Designing a minibinder for bacteriohemerythrin

The target is bacteriohemerythrin from Thiospirochaeta perfilievii.

Target sequence: MSKELIVEWTSIYKTGIDFIDVQHKRLFDEITKLKKLEQNSRETNREVYRILNFLEEYIIIHFSEEEAYMDKIGYDDIISHKSIHSNFIKEFDTLKNRLDSDGNYNPVQLFFFLIKWLQQHIAIEDQKYVNYQSIGK

Starting binder sequence: QTPEEIKNMLDYDLAGLFLEYAEDLLKHGRLEGNPEAVRLYEQSKVARAAEDFDRFDALMDRFFAQ

Here is the predicted structure of the unmutated complex.
């Protein structure tokens, strides 16, 4: 898989807000571990669950702190942004429940679902509150 | 770049990565010799070239269900 593709996406994801950029990078790093799990085995399933449990907890914390930042700066479209966050948490929970009942899944498909959402959210939706603060100066 | 242009670029690049993985499954993996998987893969390439990413996603869902 192309390393240049991932690096290019990283540069367009930067907000310039240190704690947010650290959290975004941690999410990318954890999600990318799913791509390395190409084999369908018992060890792969255990590692997928470990990663998904980490992501579920970390995403909730990240959204809460990001929303606190948006509130602090008075971002005028915060309600819409929170709704996007809530909808993703619901989709993530639905995905986890399906995986629990099926007992067999492809970690690369999970990678593509999660990375597609995350890259578009960060590069498009998150930049809106970043640009809002820049205009306010 | 507009948000729509950014989304299209990201969708296009990610679809390319998806096709590389799908190609590996056809050549060296569990879908080797599966004619329906080959058909879906070829249609997915057409959908990506047309920048029809809703169709691309639906085709890839069916591909991985093989």
């Amino acid at each position: 898989m192309s390393k240049e593709l991932i690096v290019e996406w990283t540069s367009i994801y930067k907000t310039g807000i240190d704690f947010i950029d650290v959290q975004h990078k941690r999410l990318f790093d954890e999600i990318t571990k799913l791509k390395k799990l190409e084999q369908n085995s018992r060890e792969t399933n255990r590692e997928v669950y470990r990663i998904l449990n980490f992501l579920e907890e970390y995403i909730i914390i990240h959204f809460s702190e990001e929303e606190a930042y948006m509130d602090k700066i008075g971002y005028d479209d915060i309600i819409s942004h929170k709704s996007i966050h809530s909808n993703f948490i619901k989709e993530f929970d639905t995905l986890k429940n399906r995986l629990d009942s099926d007992g067999n899944y492809n970690p690369v498909q999970l990678f593509f679902f999660l990375i597609k959402w995350l890259q578009q959210h960060i590069a498009i939706e998150d930049q809106k509150y970043v640009n809002y603060q820049s205009i306010g100066k | 770049q507009t948000p729509e242009e950014i989304k299209n670029m990201l969708d296009y690049d990610l679809a390319g990565l998806f096709l590389e993985y799908a190609e590996d499954l056809l050549k060296h993996g569990r879908l080797e010799g599966n004619p329906e998987a080959v058909r879906l893969y070829e249609q997915s390439k057409v959908a990506r070239a047309a920048e029809d990413f809703d169709r691309f996603d639906a085709l890839m869902d069916r591909f991985f269900a093989q």

All structures and effects on binding described here are computed predictions, not measurements.

Step 1. Q: What does the replacement Leu10Met, in the binder's first helix, do to the starting design? A: It is expected to enhance affinity greatly, and this variant becomes the current lead. Leucine rests against the target's Gln119 and Gln120, and the longer, flexible methionine also reaches Ala123. In the binder's third helix, Met60 and Phe64 gain contact with target Phe112, and Phe64 with target Asn106, so the benefit may come from better seating overall.

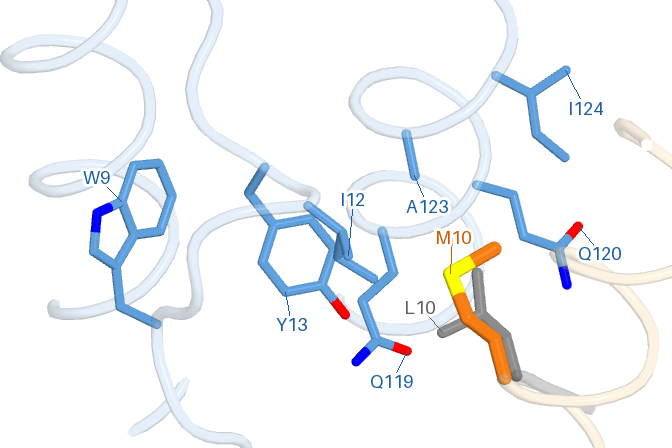
Leu10Met beside target Gln119, Gln120 and Ala123, with the old side chain gray, the new one orange and target residues blue. Throughout, dashed lines are the polar contacts of just the one model drawn; the discussion ignores those that don't recur across predictions.

Step 2. Q: How does the binder fare with Leu14Val, Tyr21Leu and Phe64Tyr together? A: It is predicted to bind far worse than the current lead. Beforehand, Leu14 lies against target Ile115 and Lys116, Tyr21 against target Val108, and Phe64 against target Asn106, Val108, Gln109 and Phe112. The variant has no reliable placement, so neither its contacts nor the responsible replacement can be identified.

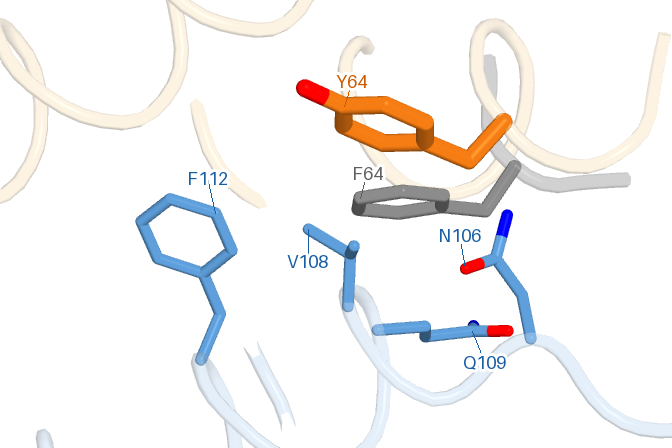
Phe64Tyr, overlaid on the current lead's pose, with target Asn106, Val108, Gln109 and Phe112.

Step 3. Q: What about Leu17Glu in the first helix? A: This is expected to hurt badly. Leucine nestles among the target's Leu5, Phe111 and Phe112, whereas glutamate only grazes Leu5 and Ile6. The binder's Met60 and Phe64 also lose target Phe112. A charged group probably suits this hydrophobic patch poorly, since it must shed water to enter.

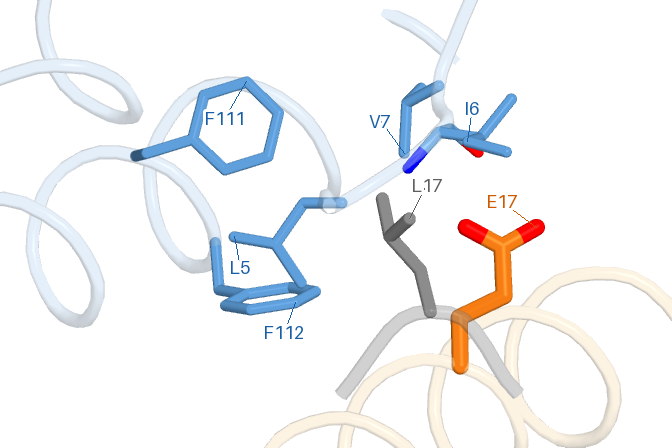
Leu17Glu with target Leu5, Ile6, Phe111 and Phe112.

Step 4. Q: What follows from Lys7Arg, earlier in that helix? A: Predicted binding is about the same, so lysine stays. Both side chains lie along target Gln120 and Ile124. Arginine adds a hydrogen bond to that glutamine, and binder Arg30 gains a salt bridge with target Glu38, but the extra polar contacts bring no evident benefit.

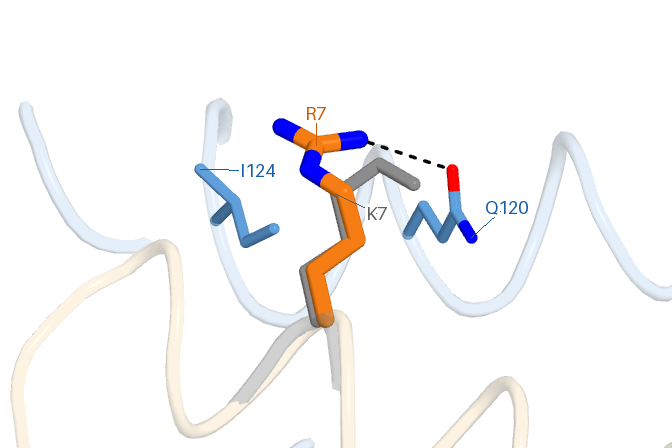
Lys7Arg with target Gln120 and Ile124.

Step 5. Q: What happens with Asp11Tyr, Leu14Ala and Phe64Asp? A: The set is expected to reduce affinity sharply, and no dependable bound arrangement emerges. In the current lead, Asp11 forms a salt bridge with target Lys116 and a hydrogen bond with target Gln120. That side chain goes along with the hydrophobic bulk of binder Leu14 and Phe64, and any of these losses could matter.

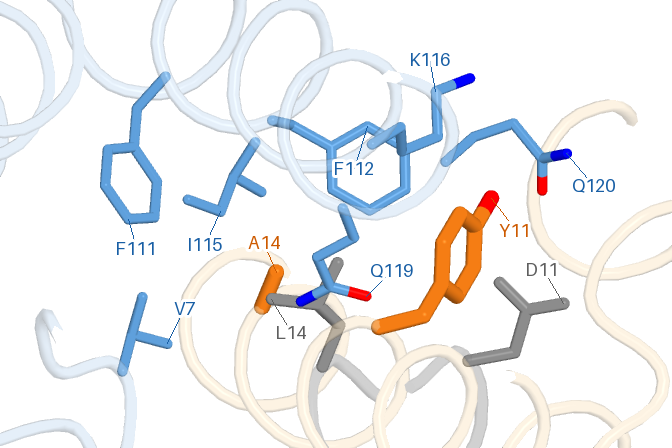
Leu14Ala and Asp11Tyr with target Ile115, Lys116 and Gln120.

Step 6. Q: And if the binder takes Leu14His, Asp57Val and Asp61Tyr? A: It is predicted to bind much worse, with its position on the target uncertain. Histidine puts a polar ring where leucine meets target Ile115 and Lys116, and valine cannot make the salt bridge from third-helix Asp57 to that lysine. Binder Asp61 has no consistent contact to lose. The separate effects are unknown.

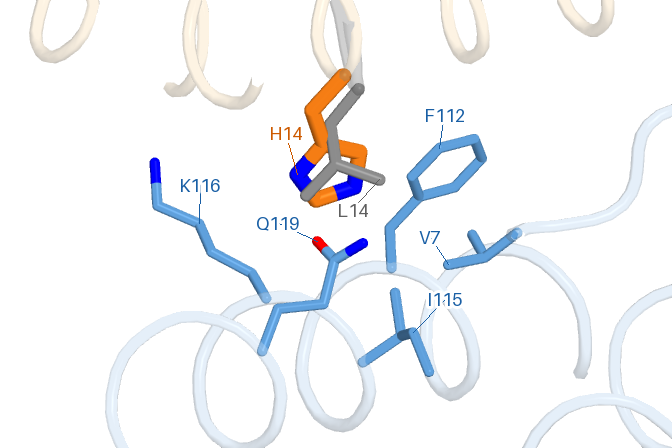
Leu14His, overlaid on the current lead's pose, with target Phe112, Ile115 and Lys116.

Step 7. Q: How does Leu17Ile compare with the current lead? A: It is expected to reduce affinity substantially. Isoleucine keeps target Phe111 and picks up Ile6, but gives up Leu5 and Phe112. Binder Met60 also parts from target Phe112, and binder Phe64 from target Asn106. Isoleucine is similarly hydrophobic but branches nearer the backbone, which suggests that shape matters here.

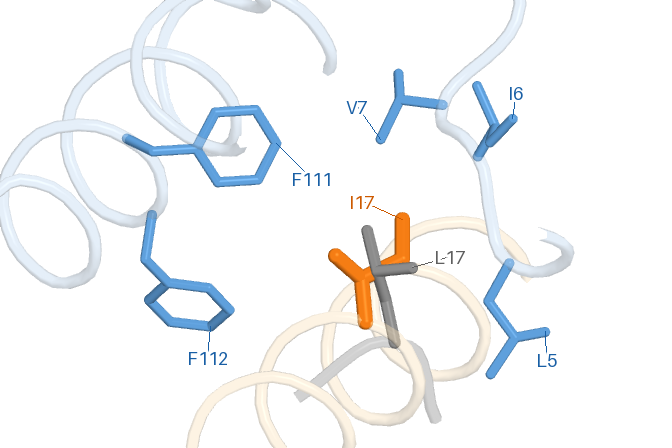
Leu17Ile with target Leu5, Ile6, Phe111 and Phe112.

Step 8. Q: What does Phe64Gln do near the end of the third helix? A: This single replacement is expected to hurt severely. Phenylalanine covers the target's Asn106, Val108, Gln109 and Phe112, while the glutamine variant cannot be placed with confidence. A polar amide is probably a poor substitute for a broad nonpolar ring on this surface.

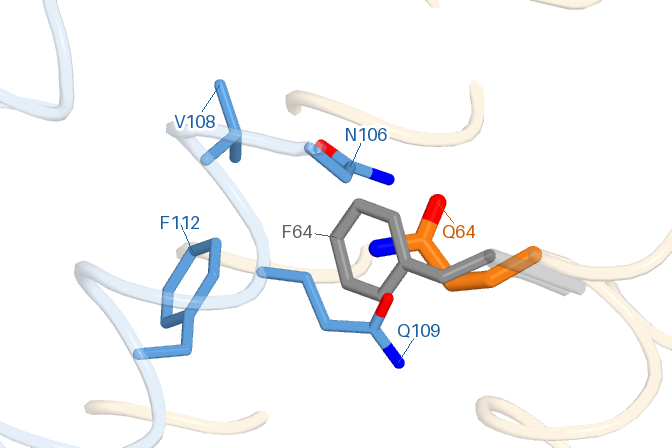
Phe64Gln with target Asn106, Val108, Gln109 and Phe112.

Step 9. Q: What comes of combining Leu14Met, Leu17Tyr and Asp57Asn? A: The binder is predicted to bind far worse, and its new contacts are too uncertain to read. Both leucines, which meet the target helix between Phe111 and Lys116, give way to different shapes, while neutral asparagine cannot form the salt bridge to target Lys116. Altered packing, lost charge or both may be responsible.

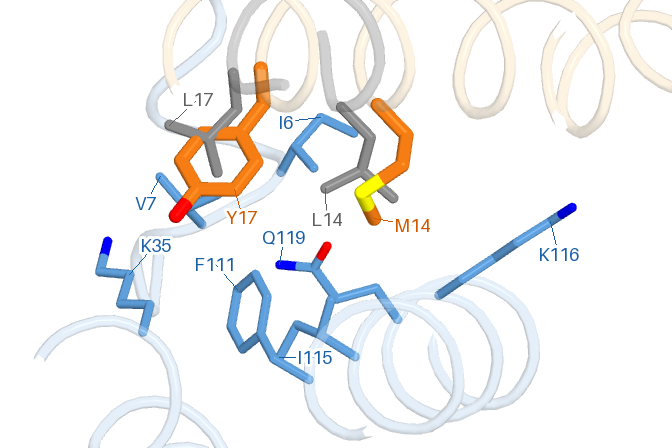
Leu14Met and Leu17Tyr with target Phe111, Ile115 and Lys116.

Step 10. Q: What if those positions take Leu14Tyr, Leu17Tyr and Asp57Thr? A: A large drop in affinity is expected. Binder Tyr14 meets target Val7 and Lys116 and hydrogen-bonds to Gln119, but loses Ile115. Binder Tyr17 meets target Val7 and Phe112, but loses Leu5 and Phe111. The threonine makes no lasting contact in place of the salt bridge. Elsewhere, the binder's Ile6 and Asp61 gain contacts while its Lys7, Met60 and Phe64 lose some, suggesting a rearranged, poorer fit.

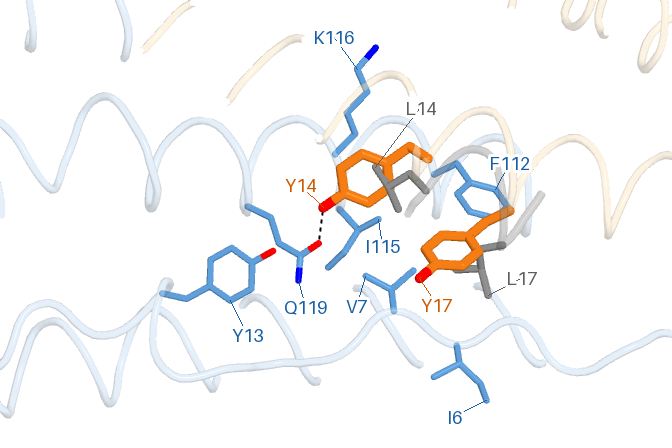
Leu14Tyr and Leu17Tyr with target Val7, Phe112, Lys116 and Gln119.

Step 11. Q: How does the binder respond to Phe64Met? A: It is predicted to bind worse. Methionine holds on to target Val108 and Gln109 but misses Asn106 and Phe112. The penalty is smaller than with glutamine, plausibly because methionine stays nonpolar, though it lacks the ring's breadth.

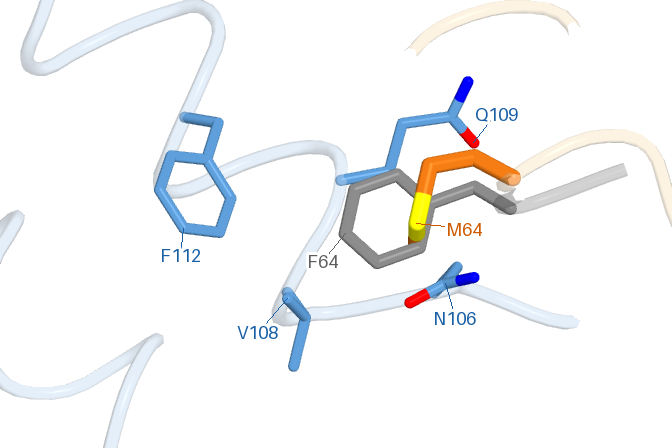
Phe64Met with target Asn106, Val108, Gln109 and Phe112.

Step 12. Q: What is the effect of Leu14Glu, Asp61Glu and Phe64Leu? A: Together they are expected to hurt greatly, leaving no trustworthy model of the complex. Binder position 14 acquires a charge where leucine meets target Ile115, and position 64 loses its ring beside target Phe112. These seem likelier causes than the change at binder Asp61, which has no steady partner, but none is tested alone.

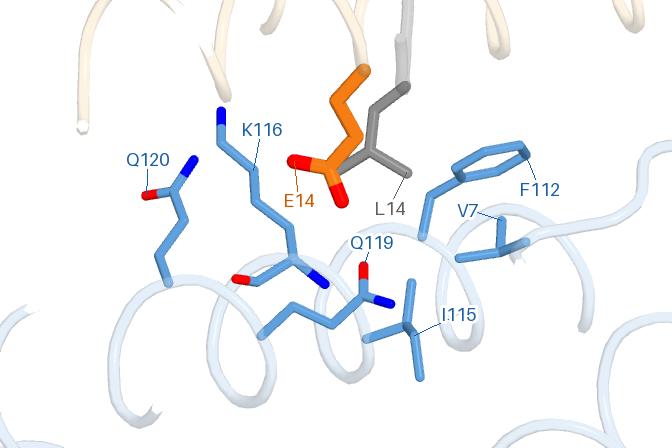
Leu14Glu with target Phe112, Ile115 and Lys116.

Step 13. Q: What does Glu20Asp do in the first helix? A: Expected affinity is essentially unchanged, and glutamate is kept. It only brushes target Ser2 and Leu5, and the shorter aspartate only brushes target Lys3. The length of this acidic side chain seems to matter little at the edge of the interface.

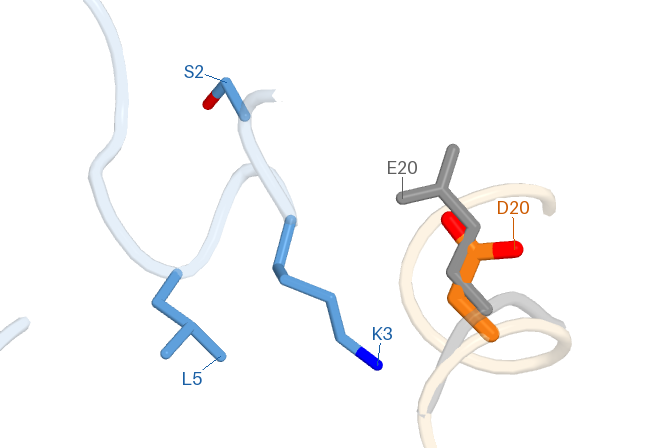
Glu20Asp with target Ser2, Lys3 and Leu5.

Step 14. Q: What happens with Met10Leu, Asp11Asn and Val38Ile? A: The variant is predicted to bind better and becomes the current lead, with all three carried forward. The restored leucine keeps target Gln119 and Gln120 but lets go of Ala123. Asparagine retains the hydrogen bond to target Gln120 without the salt bridge to Lys116. Position 38, in the binder's second helix, has no stable target contact before or after. These contacts do not explain the gain, and no single replacement can be credited.

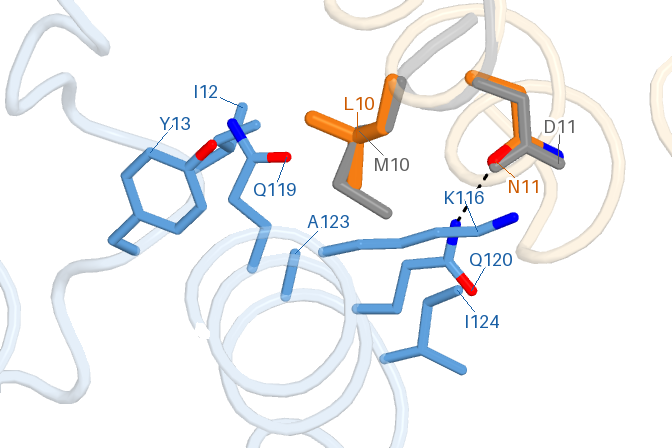
Met10Leu and Asp11Asn with target Lys116, Gln119, Gln120 and Ala123.

Step 15. Q: How does the current lead fare with Ile6Tyr, Asp57Glu and Phe64Ala? A: The combination is expected to reduce affinity markedly. Binder position 6 only skims the target either way, and glutamate preserves the salt bridge to target Lys116. Alanine still meets target Val108, Gln109 and Phe112, with a backbone hydrogen bond to Asn106. However, the binder shifts: its Lys7 loses target Gln120, and its Leu10 moves from target Gln119 and Gln120 to Ile124. Losing the ring may contribute, though this step does not isolate it.

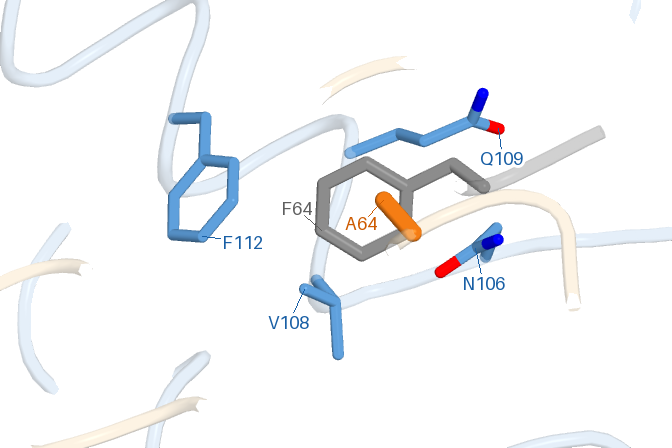
Phe64Ala with target Asn106, Val108, Gln109 and Phe112.

Step 16. Q: What about Pro3Leu at the start of the first helix? A: The binder is predicted to bind far worse. Proline makes only glancing contact with target Ile124, yet the leucine variant has no reliable placement. The contacts do not account for this, although proline's rigid backbone may help set the start of the helix.

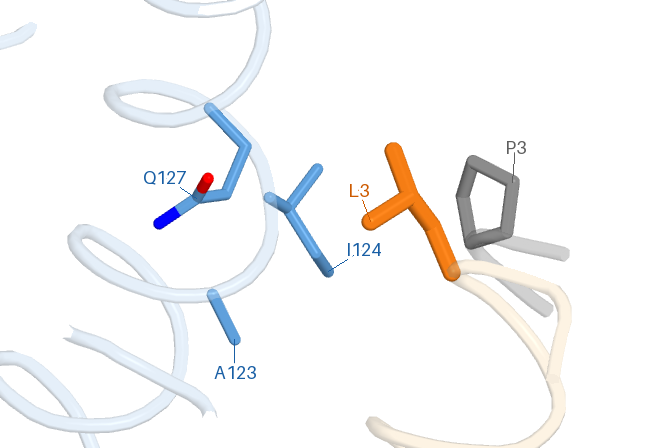
Pro3Leu with target Ala123, Ile124 and Gln127.

The best design overall comes from step 14. It differs from the start only by Asp11Asn and Val38Ile, and is predicted to bind far better.

Final binder sequence: QTPEEIKNMLNYDLAGLFLEYAEDLLKHGRLEGNPEAIRLYEQSKVARAAEDFDRFDALMDRFFAQ

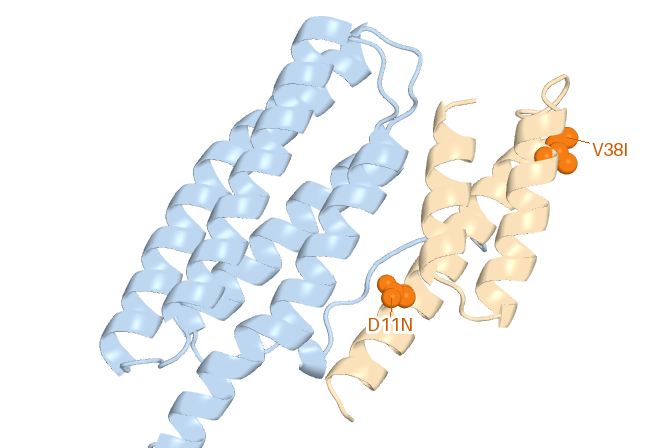
The final complex, with the target pale blue, the binder pale orange and side chains that differ from the start as orange spheres.

Against this target, the predictions favor well-fitted hydrophobic side chains around its Phe112. The clearest cases are leucine at binder position 17 and phenylalanine at 64, accompanied in the model by binder Leu14, Phe18, Tyr21 and Met60. They also favor keeping binder Leu14 and the salt bridge from binder Asp57 to target Lys116, though both positions are only changed alongside others.

Around target Gln120, the favored binder has lysine or arginine at 7, leucine or methionine at 10, and a hydrogen-bonding side chain at 11. The best predicted combination is Leu10 with Asn11 and Ile38. The predictions argue against glutamate or isoleucine at binder position 17, against giving up the ring at 64, especially for a polar group, and against trading Pro3 for leucine.